The target is a type III secretion system chaperone from a Candidatus Competibacteraceae bacterium; the sequence used may represent one domain of it. The binding site lay mainly on its strands and adjoining loops, which mix hydrophobic and acidic residues.

Target sequence: MSKSHMQHLTDELGDAIGLPDLALDEKDFVCIVSEDGVVLNLDYFEDEDTLVMYTTVGEIPDDKRLKLYQEMLRANFFWETTAGATLCLDPEIDLALLMANVTVADMSLPQLMNILDHFTKLAWAWSDRIRALIGEQQDAAERPVQAEQAPGMFDPSRLA

Starting sequence of the 64-residue minibinder: MKLEEFLQELREKGLSAAEVLMALAEYLKKMKEEGAPEEDLREAREAYREAARDYRDEREANRR

Folding the sequences together gives this model.
């Protein structure tokens, strides 16, 4: 059964990251704090055999809605900059979240750990990006940056 | 600020479940960055866990 597999994976994950009490609760939910302080929420949906992961990445101030909504929508394009995750808003307030889902069938512990590590790093990066965009707007509406507008598909200088 | 004082501030502000969740996430991140004692981190993680469950439950109820 997929649920017992997910429960087993959660137990193994807890042992691997030093949290032996880690377990799905009665609603198939668990949360973890990453090394970088990202709080990762995991919801398991038995009917779809799907693990949904999500975290908050930042509140969107009223005066930056258009800018940040555009950045988020552009980032979701073919999931190029989100590596398969989706940037979304809470349905009631301007709170941005990063969400992803994966099918649990045949998933191994190393695969799960890899997915979670990548997701939390991405969440951290987007949280930092949102904060940086807010800071740039406060510094004079427009701070001239001699940087490339976006990392190019072919921009080897980023690796240096 | 201690966790109990922080939680009381959130209750007095009447924040939504989403706002509480974000506030606790930021509080927990700051504790981790400052190297707070493990027992304090454990308490904050439990408070966050409760807030996350409340958030999830509220969103499920709204979708039903």
């Amino acid at each position: 059964m997929s649920k017992s597999h997910m429960q087993h994976l959660t137990d193994e994950l807890g042992d691997a990251i030093g949290l032996p009490d880690l377990a799905l609760d009665e609603k198939d939910f668990v949360c973890i704090v990453s090394e970088d302080g990202v709080v990762l929420n995991l919801d398991y949906f038995e009917d779809e055999d799907t693990l949904v992961m999500y975290t908050t990445v930042g509140e969107i101030p009223d005066d930056k809605r258009l800018k940040l909504y555009q950045e988020m929508l552009r980032a979701n394009f073919f999931w190029e900059t989100t590596a398969g995750a989706t940037l979304c808003l809470d349905p009631e307030i301007d709170l941005a979240l990063l969400m992803a889902n994966v099918t649990v069938a045949d998933m191994s512990l190393p695969q799960l750990m890899n997915i979670l590590d990548h997701f939390t790093k991405l969440a951290w990066a987007w949280s930092d990006r949102i904060r940086a965009l807010i800071g740039e707007q406060q510094d004079a509406a427009e701070r001239p940056v001699q940087a490339e507008q976006a990392p190019g598909m072919f921009d080897p200088s980023r690796l240096a | 600020m201690k966790l109990e004082e922080f939680l009381q501030e959130l209750r007095e502000k009447g924040l939504s479940a989403a706002e509480v969740l974000m506030a606790l996430a930021e509080y927990l991140k700051k504790m981790k960055e400052e190297g707070a004692p493990e027992e304090d981190l454990r308490e904050a993680r439990e408070a966050y866990r409760e807030a996350a469950r409340d958030y999830r439950d509220e969103r499920e109820a709204n979708r039903r």

The binder faced the site with its second and third helices. Each round tested one mutation in the incumbent, the best design so far. Every structure was predicted and every statement about binding was inferred from those predictions, with nothing measured.

## Round 1: Ala18→Ser

Ala18, in the binder's second helix, rested against target Ile93. With serine there, predicted affinity was essentially unchanged, and alanine stayed. Serine kept the contact and hydrogen-bonded to target Asp90, while binder Asn62 lost its bond to target Glu92. Gains and losses may have cancelled.

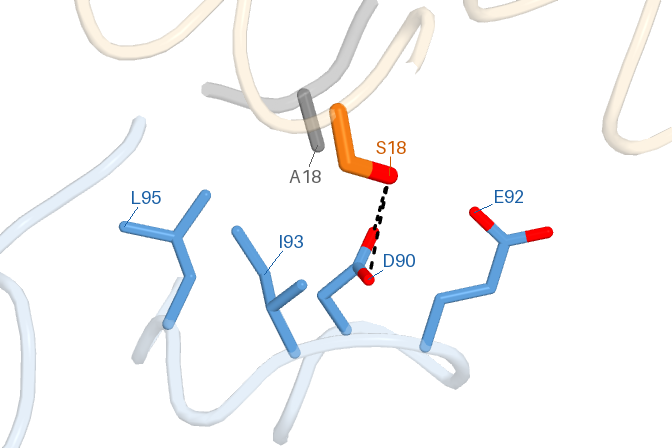
Ala18→Ser near target Asp90 and Ile93, with the old side chain gray, the new one orange and target residues blue. Dashes in these pictures mark polar contacts in a single prediction; the discussion ignores those that don't recur across predictions.

## Round 2: Ala52→Asn

Ala52, in the binder's third helix, touched target Phe29. Predicted affinity fell with asparagine. The variant could not be placed reliably, but a larger, polar group may fit poorly against the aromatic ring.

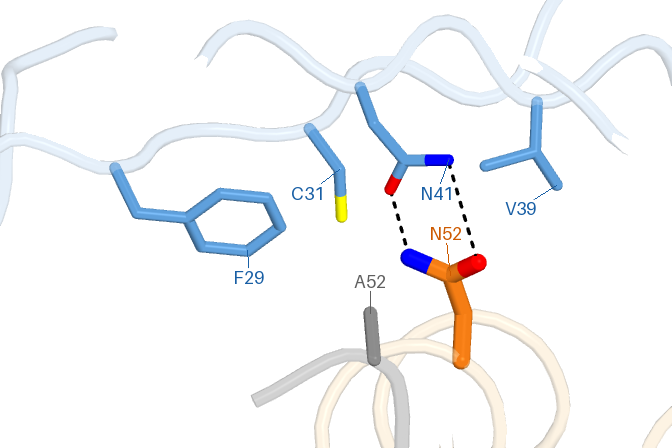
Ala52→Asn near target Phe29 and Asn41.

## Round 3: Ala18→Phe

Phenylalanine replaced the binder's alanine beside target Ile93. Predicted affinity fell sharply. No dependable binding arrangement emerged, possibly because the ring needed more room than this position offered.

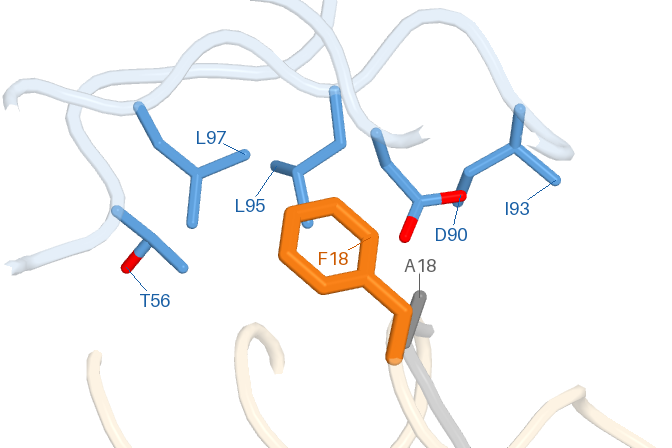
Ala18→Phe, with the variant laid onto the earlier design's pose, near target Ile93, Leu95 and Leu97.

## Round 4: Ala18→Lys

The same alanine, next to target Ile93, became lysine. By the model, this variant was much less likely to bind. Its placement was again uncertain. A long, flexible chain seemed no easier to accommodate than a ring.

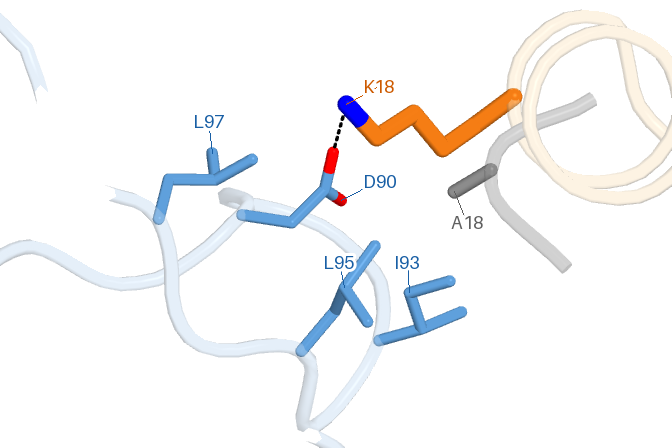
Ala18→Lys near target Asp90, Ile93 and Leu95.

## Round 5: Glu58→His

Glu58, in the binder's third helix, lay close to the similarly charged target Glu92. Histidine increased predicted affinity, and the variant became the incumbent. The new ring lay against Glu92 and hydrogen-bonded to it, probably turning a repulsion into a favorable pairing.

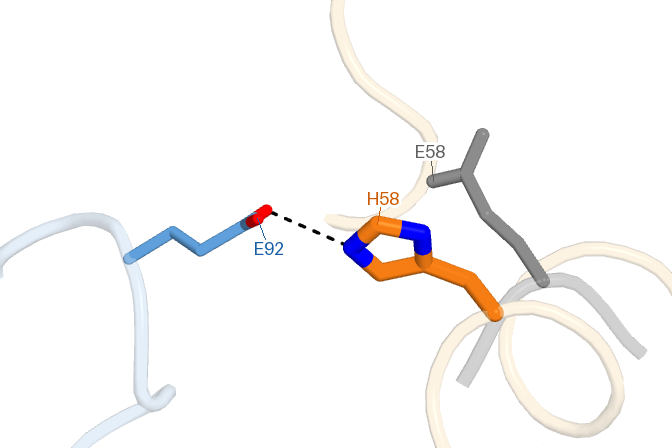
Glu58→His beside target Glu92.

## Round 6: Ala52→Gln

Glutamine took the place of the binder's alanine facing target Phe29. Predicted affinity decreased. The longer chain touched both Phe29 and target Asn41, while binder Lys32 lost contact with target Gly37. The added bulk may have unsettled the helices.

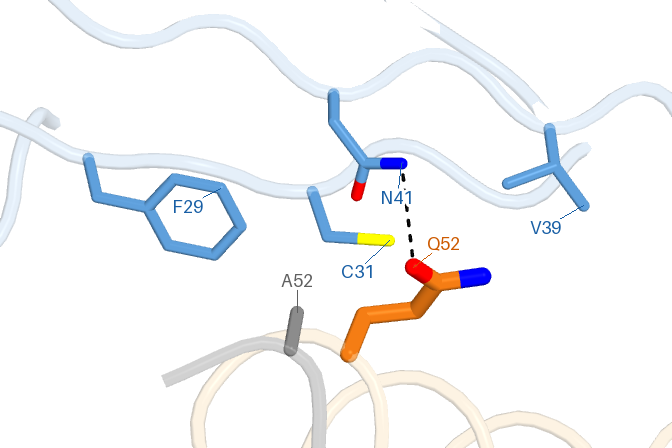
Ala52→Gln near target Phe29 and Asn41.

## Round 7: Arg56→Glu

Arg56, in the binder's third helix, formed a salt bridge with target Asp43 and a hydrogen bond to the backbone of target Lys27. With glutamate, predicted affinity rose, and the mutation was carried forward alongside His58. Glutamate lay against target Phe29 and Tyr54 and hydrogen-bonded to the latter. This fit apparently outweighed both the lost bonds and the like charge of nearby Asp43.

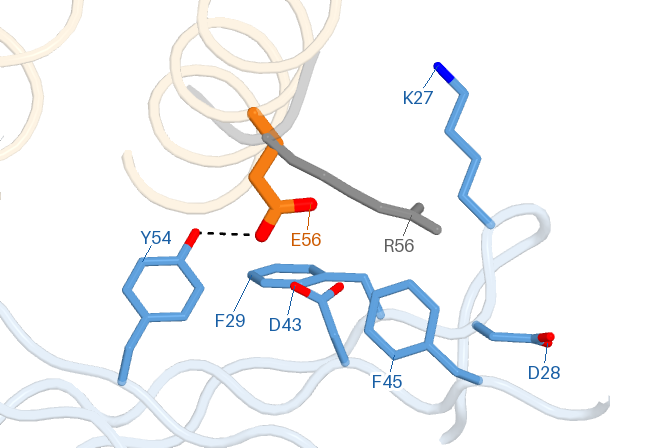
Arg56→Glu among target Lys27, Phe29, Asp43 and Tyr54.

## Round 8: Met22→Tyr

Met22, in the binder's second helix, covered target Thr56, Gly58 and Leu95. The tyrosine variant was more likely to bind, by the model, and became the incumbent. Tyrosine kept those contacts and reached target Glu59, while binder Ala25 met target Val39. A broad ring probably suited the flat surface left by the glycine.

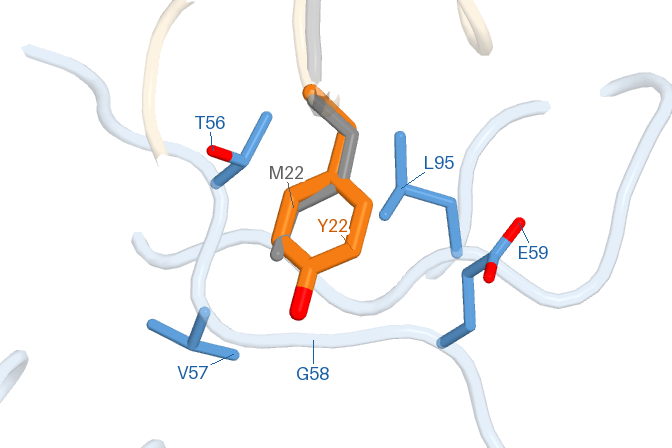
Met22→Tyr over target Thr56, Gly58, Glu59 and Leu95.

## Round 9: Tyr22→Asp

The binder's new tyrosine, spanning target Thr56, Gly58, Glu59 and Leu95, was changed to aspartate. Predicted affinity fell steeply. Aspartate hydrogen-bonded to Thr56 and still touched Leu95, but it covered less surface and brought negative charge near Glu59, both likely costs.

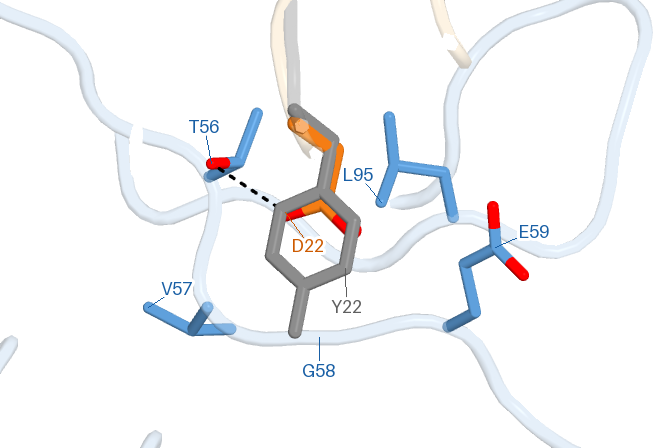
Tyr22→Asp near target Thr56, Glu59 and Leu95.

## Round 10: Glu56→Asp

Binder Glu56 rested against target Tyr54 and hydrogen-bonded to it, close to target Asp43. Shortening it to aspartate lowered predicted affinity. The hydrogen bond and the like-charge pairing remained, but the close packing with Tyr54 disappeared, suggesting that glutamate's extra methylene mattered.

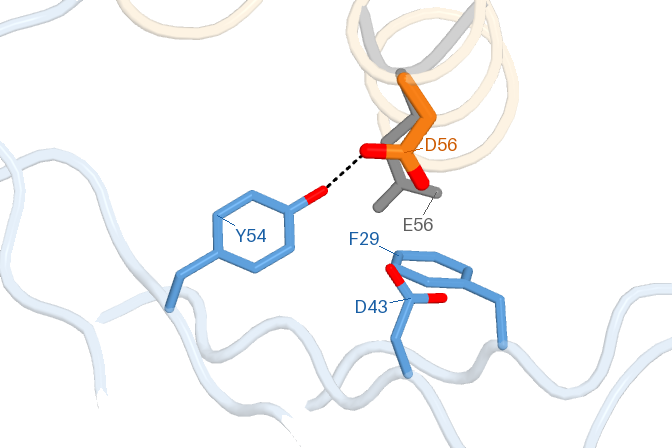
Glu56→Asp near target Asp43 and Tyr54.

## Round 11: Lys29→Pro

Lys29, in the binder's second helix, touched target Gly37 and lay near positively charged target Arg131. Predicted affinity decreased with proline. It contacted target Val33, Gly37 and Val39, but binder Lys32 lost target Glu35 and Gly37, and binder Arg45 lost Val33. Proline lacks a backbone hydrogen-bond donor and may have distorted the helix.

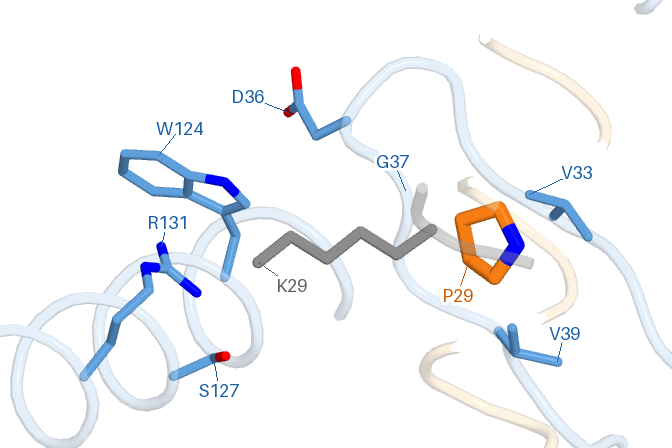
Lys29→Pro near target Val33, Gly37, Val39 and Arg131.

## Round 12: Ala18→Tyr

Tyrosine replaced the binder's alanine against target Ile93. A large fall in predicted affinity followed. As with phenylalanine and lysine, the complex could not be modelled with confidence, consistent with a size limit here.

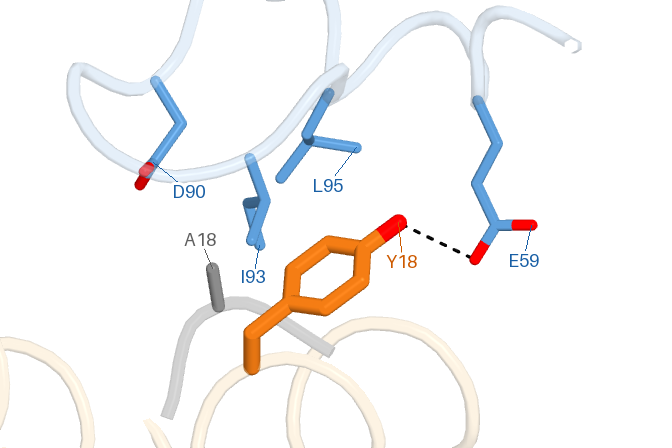
Ala18→Tyr near target Asp90, Ile93 and Leu95.

## Round 13: Arg45→Tyr

Arg45, in the binder's third helix, touched target Val33 and hydrogen-bonded to the backbone of target Cys31. Tyrosine made binding less likely, by the model. It preserved both interactions and sat more closely against Cys31, although binder Lys32 lost target Gly37. These contacts did not clearly explain the decrease.

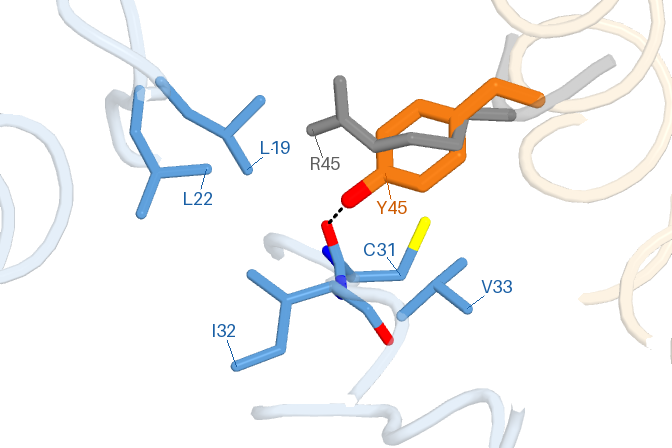
Arg45→Tyr near target Cys31 and Val33.

## Round 14: Glu56→Arg

Binder Glu56, the partner of target Tyr54, reverted to arginine. Predicted affinity fell. Arginine regained its bonds to target Asp43 and the Lys27 backbone and touched target Phe45, but it left Tyr54. As in round 7, engaging the tyrosine appeared to matter more than the salt bridge.

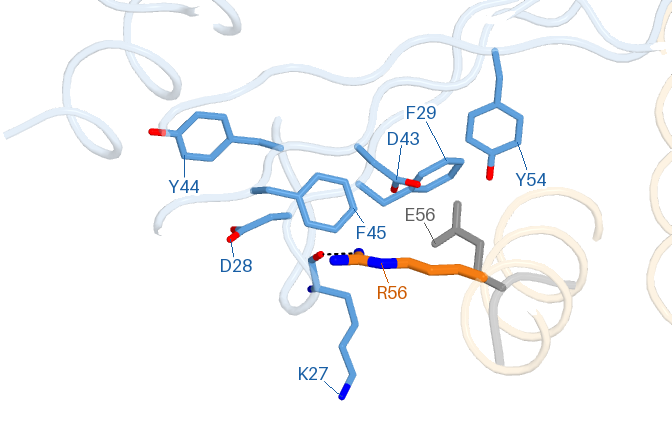
Glu56→Arg among target Lys27, Asp43, Phe45 and Tyr54.

## Round 15: Ala52→Phe

The binder's alanine against target Phe29 became phenylalanine. Predicted affinity decreased greatly. The ring touched Phe29 and target Tyr54, but binder Tyr55 lost Tyr54 and binder Leu21 lost target Thr56. The bulky group probably displaced its neighbors from the target.

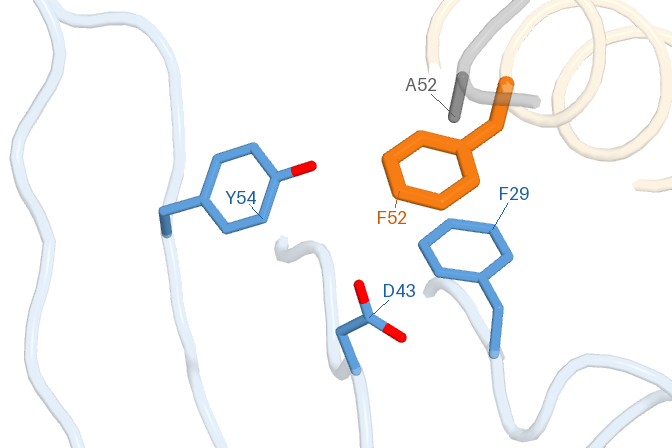
Ala52→Phe near target Phe29 and Tyr54.

## Round 16: Glu56→Lys

Lysine replaced the binder's glutamate bonded to target Tyr54. The model rated this variant less likely to bind. Lysine formed only a salt bridge with target Asp43, which again seemed too little to compensate for losing Tyr54.

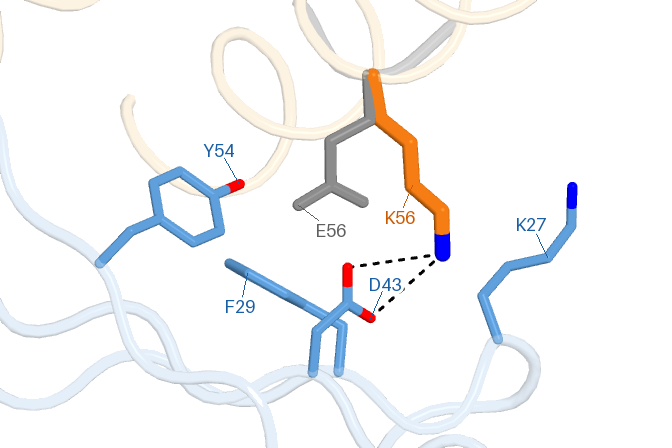
Glu56→Lys near target Asp43 and Tyr54.

## Round 17: Lys29→Glu

Binder Lys29, touching target Gly37 near target Arg131, had its charge reversed. Predicted affinity fell sharply. Glutamate formed a salt bridge with Arg131 but left Gly37. Binder Ala25 and Leu28 lost target Val39, Leu28 also lost target Val33, and binder Glu38 came near the like-charged target Glu35. The new bridge may have come at the expense of the helix's hydrophobic seating.

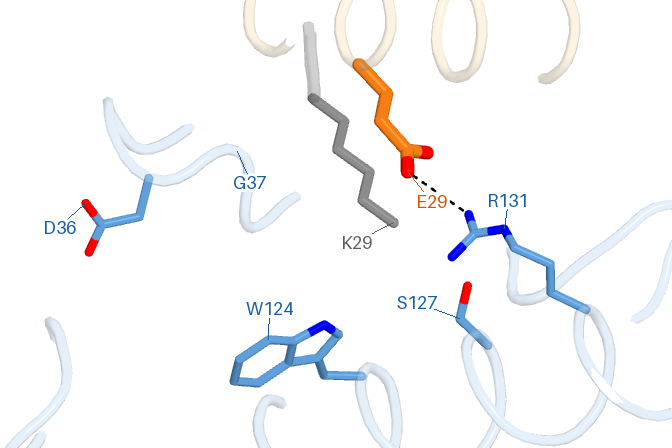
Lys29→Glu near target Gly37 and Arg131.

## Round 18: Glu26→Gln

Glu26, in the binder's second helix, had no persistent partner on the target. Glutamine left predicted affinity about level, and the incumbent stood. It found no lasting partner either, which probably explains the indifference, although binder Asp57 gained a salt bridge with target Lys27.

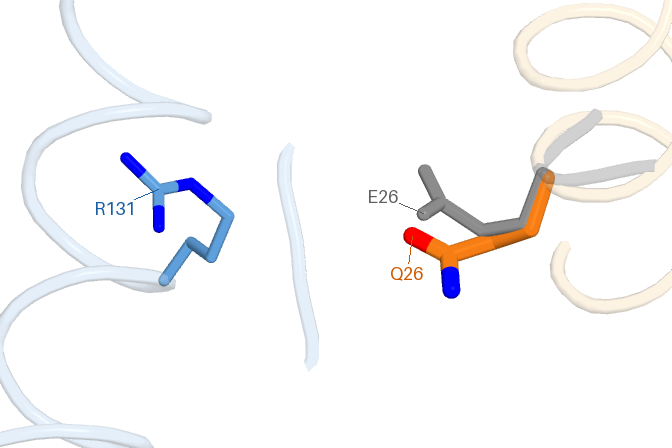
Glu26→Gln with target Arg131.

## Round 19: Ala52→Pro

Proline replaced the binder's alanine facing target Phe29. The variant was far less likely to bind, by the model. Proline made no lasting target contact, and binder Leu21, Tyr22 and Arg53 lost target Thr56, Gly58 and Asp25, respectively. A kink in the third helix may have shifted the whole interface.

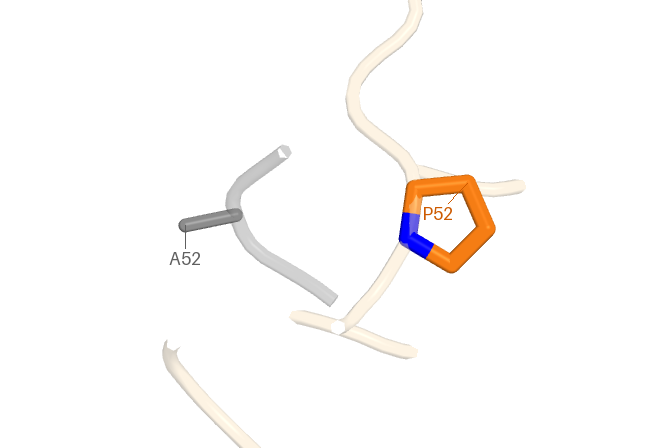
Ala52→Pro, with the old binder laid onto the new pose and no target residue close enough to be drawn.

## Final design

The best design was the incumbent from round 8, carrying Met22→Tyr, Arg56→Glu and Glu58→His. Its predicted affinity was far higher than that of the starting design, and its interface was modelled with confidence.

Final sequence: MKLEEFLQELREKGLSAAEVLYALAEYLKKMKEEGAPEEDLREAREAYREAARDYEDHREANRR

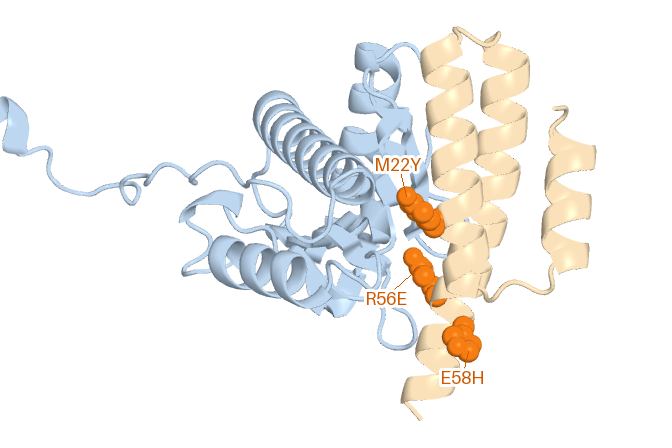
The final complex, with the target pale blue, the binder pale orange and the side chains that differ from the start as orange spheres.

## What the predictions favored

The predictions favored a broad aromatic side chain at binder position 22, over target Thr56, Gly58, Glu59 and Leu95. At binder position 56 they favored glutamate, long enough both to lie against target Tyr54 and to hydrogen-bond to it. At binder position 58, histidine suited target Glu92 better than an acid did.

Small residues were preferred at two apparently tight spots: alanine or serine at binder position 18, against target Ile93, and alanine at binder position 52, against target Phe29. Binder Lys29 and Arg45 outperformed the replacements tried. Other binder residues supported the modelled interface but were never varied, including Leu21, Ala25 and Leu28 on the target's strands, and Tyr48 and Tyr55, which hydrogen-bonded to target Asn41 and Asp90.

The predictions disfavored bulk at binder positions 18 and 52, aspartate at 22, and proline at either helical position tested. They also disfavored salt bridges to target Asp43 or Arg131 that came at the cost of close packing against the target's strands.